# Replacements in an antibody Fv against a putative pre-16S rRNA nuclease

The target is a putative pre-16S rRNA nuclease from Pseudomonadota.

Target sequence: MSERSFLAFDFGTRTVGVASGNTLTGTATPLTSLALQGDARWGAITRLLAEWRPDAIVVGVPFHPDGAAHVNTRRARRFAADLASRYGLPVHEVDERYTTTAARERGATDLDAAAAAIILEQFLANGS

Starting Fv: VH: EVQLVESGGGLVKPGGSLRLSCAASGFDDDDPYFHWVRQTPEKRLEWVATIDDEGDDKYFPDSVKGRFTISRDNAKNSLYLQMNSLRAEDTAVYYCAREMRLSENVYYYAMVVWGQGTTVTVSS VL: DIVMTQTPLSLSVTPGQPASISCKSSQRNPLGKGDPPGNWYLQKPGQSPQLLIYYASNRYSGVPDRFSGSGSGTDFTLKISRVEAEDVGVYYCMQLLLNINTFGGGTKVEIK

Backbone model:
């Protein structure tokens, strides 16, 4: 496995949760929530990528419970495409249907950052 | 099986304007971008415009920025390239191209579907 | 400005022989984590460009396995293990970085 370190994003239209993690520990750390839009949001993401210098990016993608896509599925995938287009790093998607309950079980106060960490831990557990 | 057909090319004098159209057989929600790419008489390929799926974000190289605009009409499955202040170096075959997602595991994408092209000649 | 430098400018190949085309990007990834994979296109005479290879080494659906791509960083290579008559045309590499699409200058492949 050539990819060792990651930043993960839980995309939302108003906020984006961010977490970091790696294959050595197999765990993820909530970092921050970005309550920014437009160019300001992209500037903040650029600074995070420059600081953490991940090998790849992970994005959570929400679906209806039956697996059907909805408007937020498209928005998350569009965000993933924009990340790939801007930064030239591999971008992986994670199906969020299996992550949401764990964030609340942790008692996290920054639910967006905690959700990003859970997304990343699910990705790491699957051996990628 | 998306198909793209360009139209609107022709002969125009320097300083003139021309509007190109690209008719698509349909749009796919998972395909984030459409592009215009031109091929010069020297056979170079040059990207000239990108538009996203909702028409919110648009990108251009410096060579056409401020002179070209891109738009889309999703109800008509159509893309448009408005070219103003045309110059001799804008002479080319203009293609529209659809970017498509190519992998389920990693987000890979490329310009997969290309139209047949429409020719623009800018000459006195 | 990003420049994709493609070599050679032309190849004349005996049928059944291998061919190799190189592409080098002038732009390193500003994050210092390798460079985005290059894509490869073929434009056959009288046709629109068609995708051959995406993200350096992935063969697009329907592309024969005699085509292979490799590379990382700023350097990418397309190889044809045995050139056939239908492989004639102009080959272009392409990179997307910072929302800018940049094509190489092209390599014309002909049969001797």
């Amino acid at each position: 496995m050539s990819e060792r370190s990651f930043l993960a994003f839980d995309f939302g239209t108003r906020t984006v949760g961010v977490a970091s993690g790696n294959t050595l520990t197999g765990t993820a750390t909530p970092l921050t929530s970005l309550a920014l839009q437009g160019d300001a949001r992209w500037g903040a993401i650029t600074r995070l990528l420059a600081e953490w210098r991940p090998d790849a990016i992970v994005v959570g993608v929400p679906f209806h419970p039956d697996g059907a896509a909805h408007v937020n599925t498209r928005r998350a995938r569009r965000f993933a495409a924009d990340l790939a287009s801007r930064y030239g790093l591999p971008v992986h998607e994670v199906d969020e249907r299996y992550t949401t309950t764990a964030a609340r079980e942790r008692g996290a106060t920054d639910l967006d950052a905690a959700a990003a960490a859970i997304i990343l831990e699910q990705f790491l557990a699957n051996g990628s | 099986e998306v198909q793209l057909v360009e139209s609107g090319g022709g002969l125009v004098k320097p300083g003139g304007s021309l509007r190109l159209s690209c008719a698509a057989s349909g749009f796919d929600d998972d395909d984030p971008y459409f592009h215009w790419v031109r091929q010069t008489p020297e056979k170079r390929l040059e990207w000239v415009a990108t538009i996203d799926d909702e028409g919110d974000d648009k990108y251009f190289p410096d060579s056409v920025k401020g002179r070209f605009t891109i738009s889309r009409d999703n109800a008509k499955n159509s893309l448009y390239l408005q070219m103003n202040s045309l110059r001799a170096e804008d002479t080319a075959v203009y293609y529209c191209a659809r970017e498509m997602r190519l992998s389920e595991n990693v987000y890979y994408y490329a310009m997969v579907v290309w139209g047949q092209g429409t020719t623009v000649t800018v000459s006195s | 400005d990003i420049v994709m430098t493609q070599t050679p400018l032309s190849l004349s190949v005996t049928p059944g022989q291998p061919a190799s085309i190189s592409c080098k990007s002038s732009q390193r990834n500003p994050l210092g984590k390798g460079d985005p994979p290059g894509n490869w296109y073929l434009q056959k005479p009288g046709q629109s460009p068609q995708l051959l290879i995406y993200y350096a080494s992935n063969r697009y659906s329907g592309v024969p396995d005699r085509f292979s791509g490799s590379g990382s960083g700023t350097d990418f290579t397309l190889k044809i293990s045995r050139v056939e008559a239908e492989d004639v045309g102009v080959y272009y590499c392409m990179q997307l970085l910072l929302n800018i699409n940049t094509f190489g200058g092209g390599t014309k492949v002909e049969i001797k």

Every structure and every shift in binding here comes from computation, not measurement.

## Heavy-chain loops

The first design carries H:V106G in CDR-H3 (H: and L: mark the antibody's chains, target residues have no prefix, and numbering is sequential along each chain). The valine rests against H92. The design ranks lower than the starting Fv, which remains the reference. Glycine holds no lasting contact and the pose shifts: CDR-H1 loses its salt bridges to R74 and R77 and its packing on A81, while contacts form with G38, R75 and R78. The valine probably helps seat the Fv.

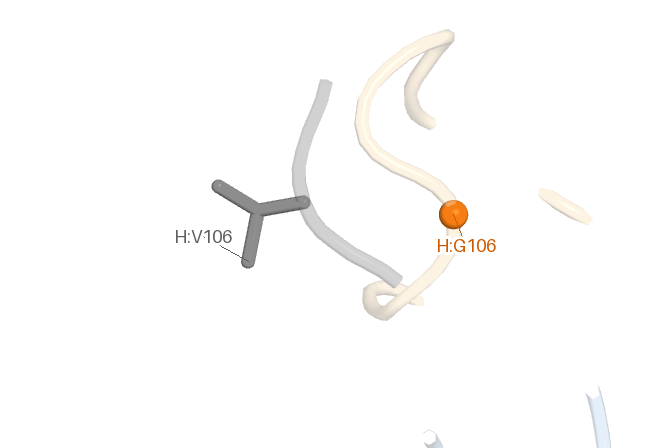
H:V106G, with the old binder laid onto the new pose; close-ups show the old side chain in gray, the new in orange and target residues in blue, though none is near enough here. These views use one predicted model apiece and draw its polar contacts as dashes; the description keeps to bonds found in a majority of the models.

H:D29E lengthens a CDR-H1 aspartate that lies against R74 and forms a salt bridge with it. Predicted binding is essentially unchanged. The glutamate finds no steady partner, which suggests that this salt bridge contributes little.

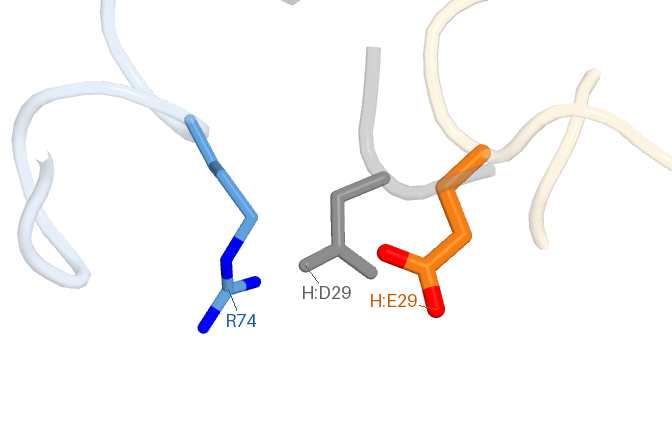
H:D29E beside target R74.

In CDR-H2, H:Y59W replaces a tyrosine that only grazes R86. The design ranks about level with the reference. Tryptophan makes no persistent contact, so the larger ring appears to go unused.

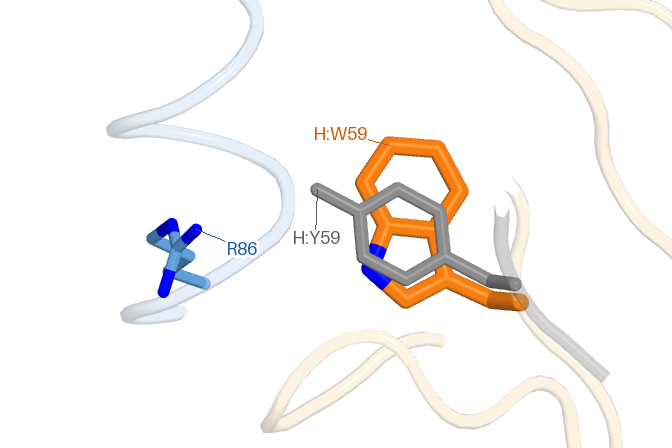
H:Y59W with target R86.

H:R101G removes a CDR-H3 arginine that pairs with E93 but also sits near the like charge of R77. Predicted affinity is probably lower. Glycine has no stable contact, and the Fv adopts a different pose. The bridge to E93 may matter more for orientation than any relief from repulsion.

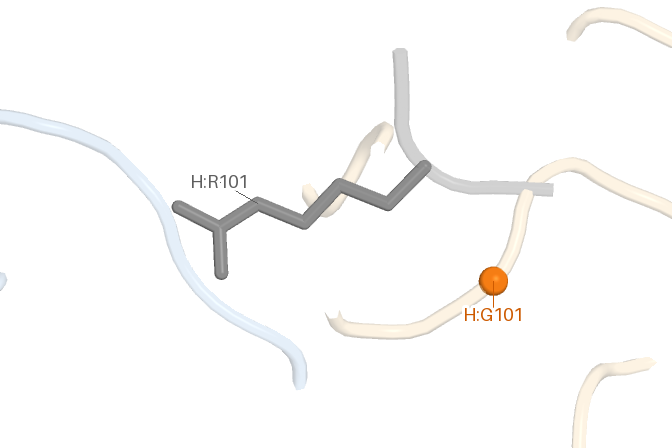
H:R101G, with the old binder laid onto the new pose.

## CDR-L3, CDR-L1 and the edge of CDR-H3

L:N101R changes a CDR-L3 asparagine that has no regular contact with the target. The modelled interaction gets stronger, and this design becomes the reference. Arginine hydrogen-bonds to S85, plausibly because it spans a gap that asparagine cannot. H:Y33 also settles against S85, and H:Y107 trades A81 for R77 and A80, while the H:D30 bridge to R77 and the L:L98 backbone bond to S85 are lost.

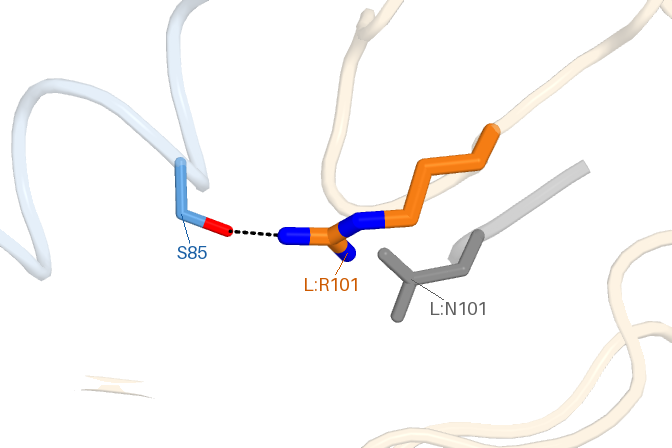
L:N101R with target S85.

In CDR-L1, L:L31K replaces a leucine nestled against T46, L49, A50 and Y87. By the model, this design is less likely to bind. Lysine keeps T46 and Y87 but lets go of L49 and A50, and the backbone of L:N29 loses its hydrogen bond to R53. Placing a charge on this largely nonpolar patch is probably costly.

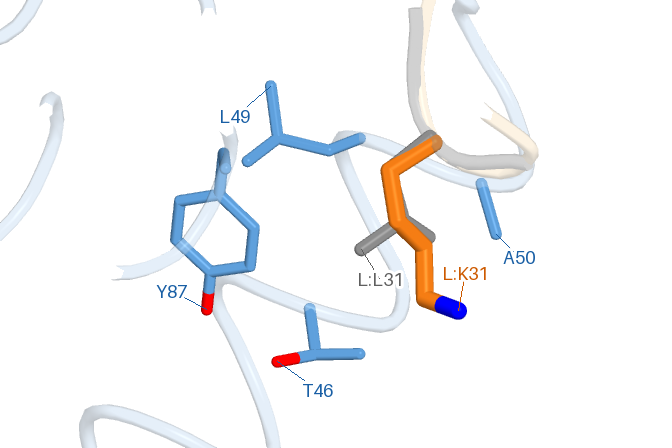
L:L31K among target T46, L49, A50 and Y87.

H:E104R reverses the charge of a CDR-H3 residue that just brushes E93. Predicted affinity stays about the same. Arginine engages E93 no more than glutamate does, so the position seems too peripheral for charge to count.

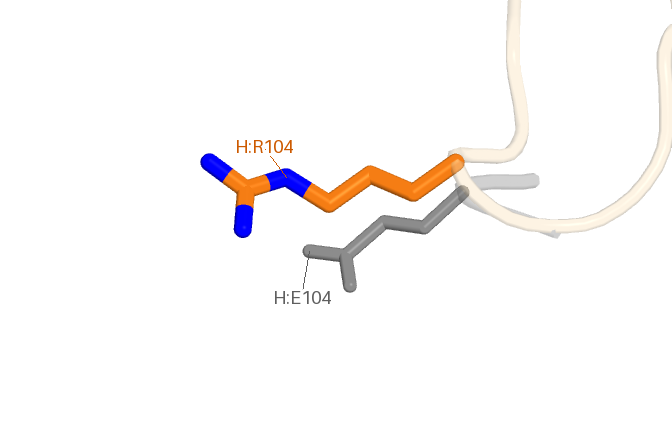
H:E104R, with no target residue close enough to draw.

L:N99E alters a CDR-L3 asparagine that hydrogen-bonds to S85 and to the backbone of R86, and also leans on R86. The ranking hardly moves. Glutamate gives up the S85 bonds but stays against R86, bonding backbone to backbone. New contacts elsewhere, including a backbone bond between L:G34 and D55, may offset the loss.

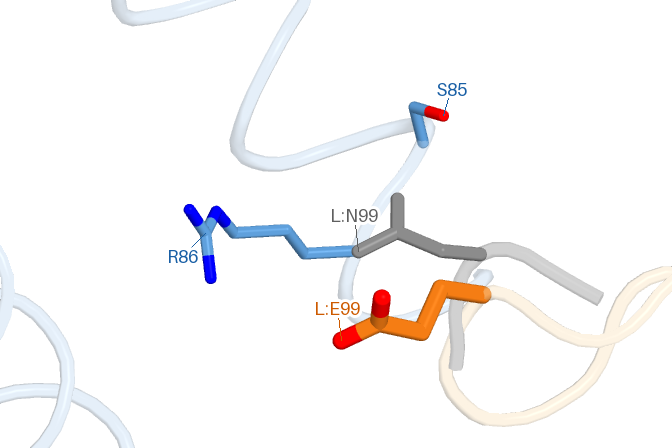
L:N99E beside target S85 and R86.

L:L31Q puts a neutral amide in place of the leucine on T46, L49, A50 and Y87. The modelled interaction is about as strong as before. Glutamine loses only A50. Its lack of charge and its hold on L49 could explain why it is tolerated where lysine is not.

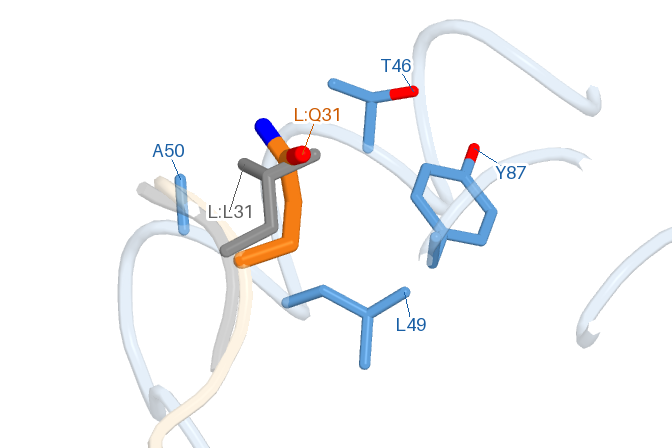
L:L31Q among target T46, L49, A50 and Y87.

## Around D82, D55 and H92

H:Y33W enlarges a CDR-H1 tyrosine that hydrogen-bonds to D82 and touches S85. Predicted binding shows no real change. Tryptophan lies across A81, D82 and S85 without the hydrogen bond, apparently an even exchange of polar contact for packing.

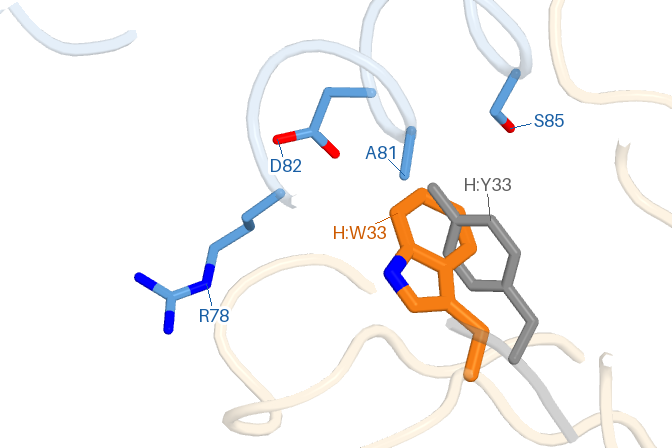
H:Y33W with target R78, A81, D82 and S85.

L:G34S adds a small side chain in CDR-L1, where glycine skims P54, D55 and L89. This design ranks alongside the reference. Serine hydrogen-bonds to the backbone of D55, H:E54 pairs with R74, and H:Y107 rearranges its contacts. The new bonds may only repay the cost of displacing water.

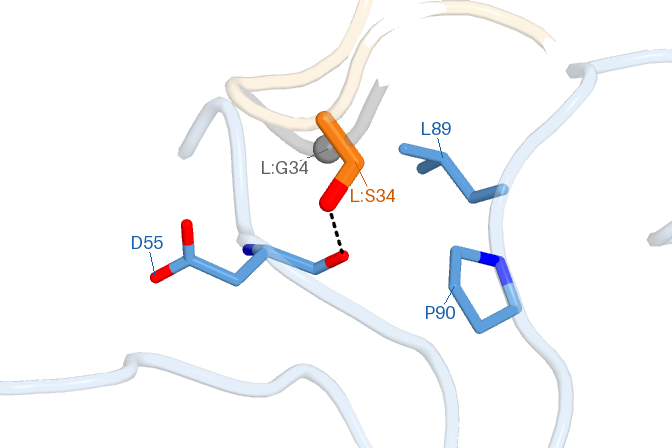
L:G34S near target D55, L89 and P90.

H:V106I extends the CDR-H3 valine that rests on H92. By the model, binding is about equally likely. Isoleucine keeps the same contact. Taken with the glycine result, this suggests that the site needs a nonpolar side chain but gains nothing from an extra carbon.

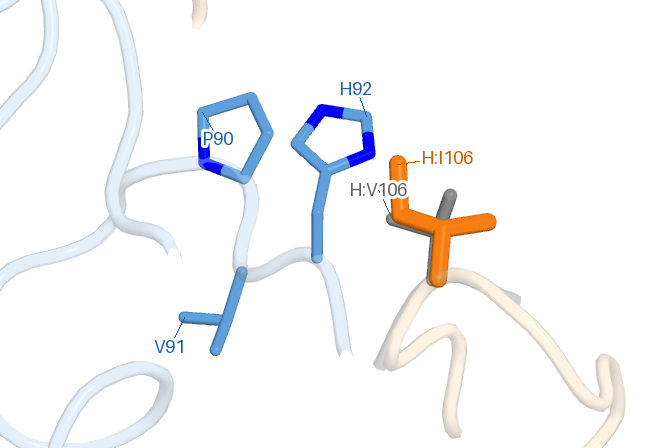
H:V106I with target P90, V91 and H92.

## Helical surfaces near Y87 and R78

L:L31F swaps the leucine on T46, L49, A50 and Y87 for an aromatic residue. Predicted affinity is much higher, and L:N101R + L:L31F becomes the reference. Phenylalanine touches the same residues, while L:L97 gains packing on Y87 and H:D52 on R78. Hydrogen bonds from L:N29 to R53 and from L:N99 to R86 drop out. The contacts alone do not explain so large a gain, but a broad, rigid ring may cover the patch more fully than leucine, glutamine or lysine.

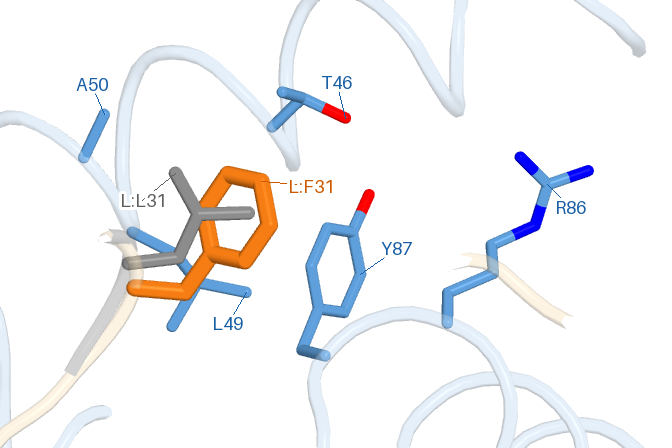
L:L31F among target T46, L49, A50, R86 and Y87.

H:D52T neutralizes a CDR-H2 aspartate that meets R78 through both packing and a salt bridge. Predicted binding holds steady. Threonine retains the packing, and H:D56 now pairs with R78, so this acidic loop seems able to cover for the missing charge.

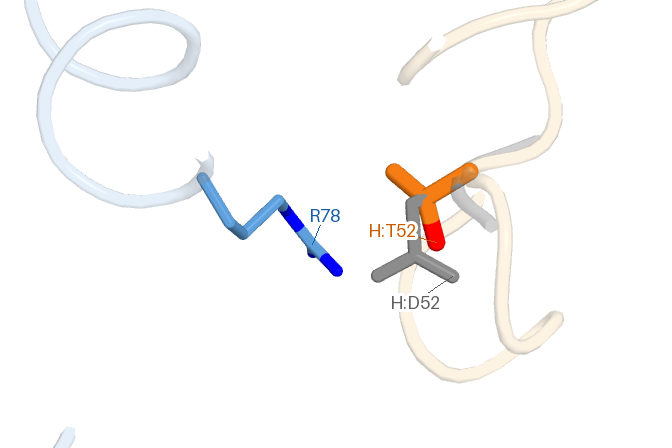
H:D52T beside target R78.

## The target's loops and the strand at E93

In CDR-L2, L:Y55E replaces a tyrosine at the fringe of A84, L89 and P90. The design ranks about the same. Glutamate makes no sustained contact, and L:N99 comes away from R86. The tyrosine's light touch probably adds little in this reference.

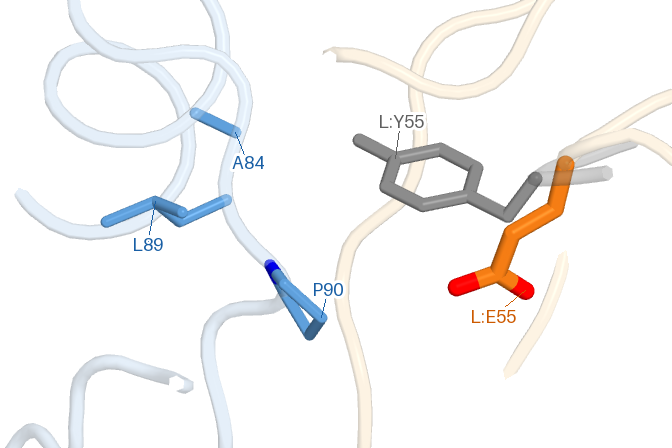
L:Y55E near target A84, L89 and P90.

H:N105G strips the side chain from a CDR-H3 asparagine with no consistent target partner. The modelled interaction is largely unaffected. Glycine forms a backbone hydrogen bond with the backbone of E93, and L:K33 gains a salt bridge to D55. The contacts do not show why these bring no benefit.

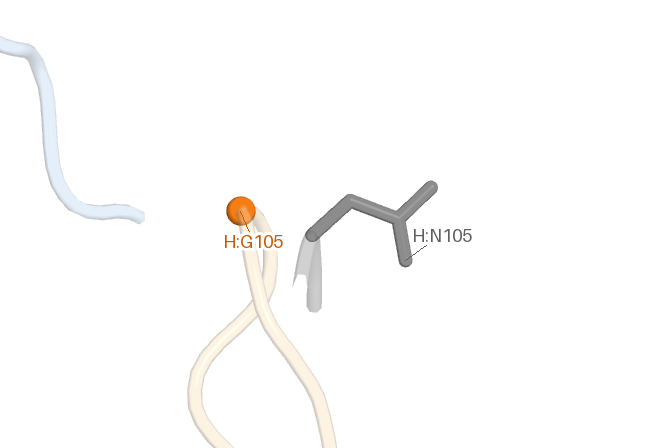
H:N105G, with no target residue close enough to draw.

L:G32T places a branched side chain in CDR-L1, where glycine only just reaches R53, P54 and L89. Predicted binding is improved, and the replacement is kept. Threonine hydrogen-bonds to the backbone of P54 and sits against L89. Its hydroxyl and methyl groups likely suit this mix of exposed backbone and nonpolar surface. Next door, L:K33 moves its backbone bond from P54 to R53, nearing that residue's like charge, and L:P37 leaves G88.

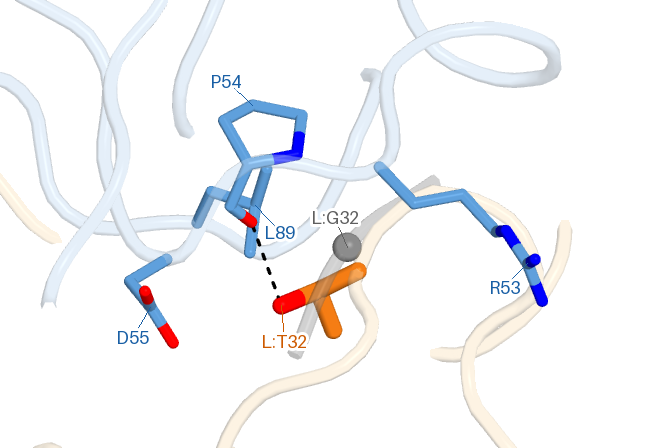
L:G32T with target R53, P54, D55 and L89.

## The whole interface

The best design is L:L31F + L:G32T + L:N101R. It ranks far higher than the starting Fv, and its interface is predicted with confidence.

Final Fv: VH: EVQLVESGGGLVKPGGSLRLSCAASGFDDDDPYFHWVRQTPEKRLEWVATIDDEGDDKYFPDSVKGRFTISRDNAKNSLYLQMNSLRAEDTAVYYCAREMRLSENVYYYAMVVWGQGTTVTVSS VL: DIVMTQTPLSLSVTPGQPASISCKSSQRNPFTKGDPPGNWYLQKPGQSPQLLIYYASNRYSGVPDRFSGSGSGTDFTLKISRVEAEDVGVYYCMQLLLNIRTFGGGTKVEIK

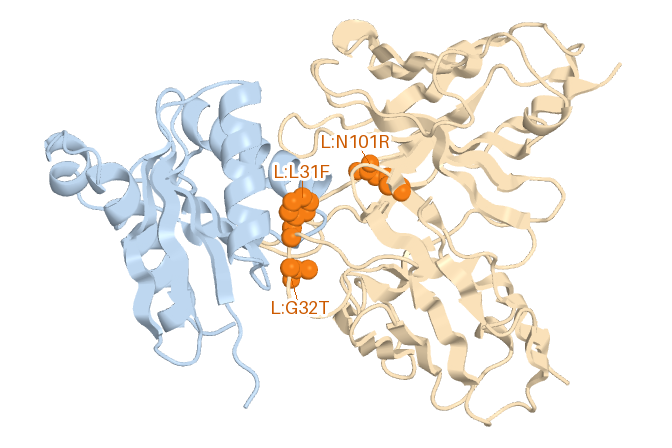
The final complex, with the target in pale blue, the binder in pale orange and side chains that differ from the start as orange spheres.

On the light chain, the predictions most favor an aromatic ring, L:F31, against T46, L49, A50 and Y87. Beside it they favor L:T32, a small residue that can both bond to the P54 backbone and pack against L89. They also prefer the long, basic L:R101 to asparagine, although its bond to S85 is not evident in the final model, leaving the reason uncertain.

On the heavy chain, they favor a branched nonpolar residue such as H:V106 against H92, and probably H:R101 opposite E93. H:Y107 packs on A81 and A84 and bonds to the V91 backbone, but no replacement tests it. Either tyrosine or tryptophan serves at H:33, and the acidic CDR-H2 facing R78 can spare the charge of H:D52.

The changes to avoid, by the model, are lysine at L:31, glycine at H:106 and probably glycine at H:101. Altering charge at the rim makes little difference to predicted binding, and a new hydrogen bond does not by itself ensure a gain.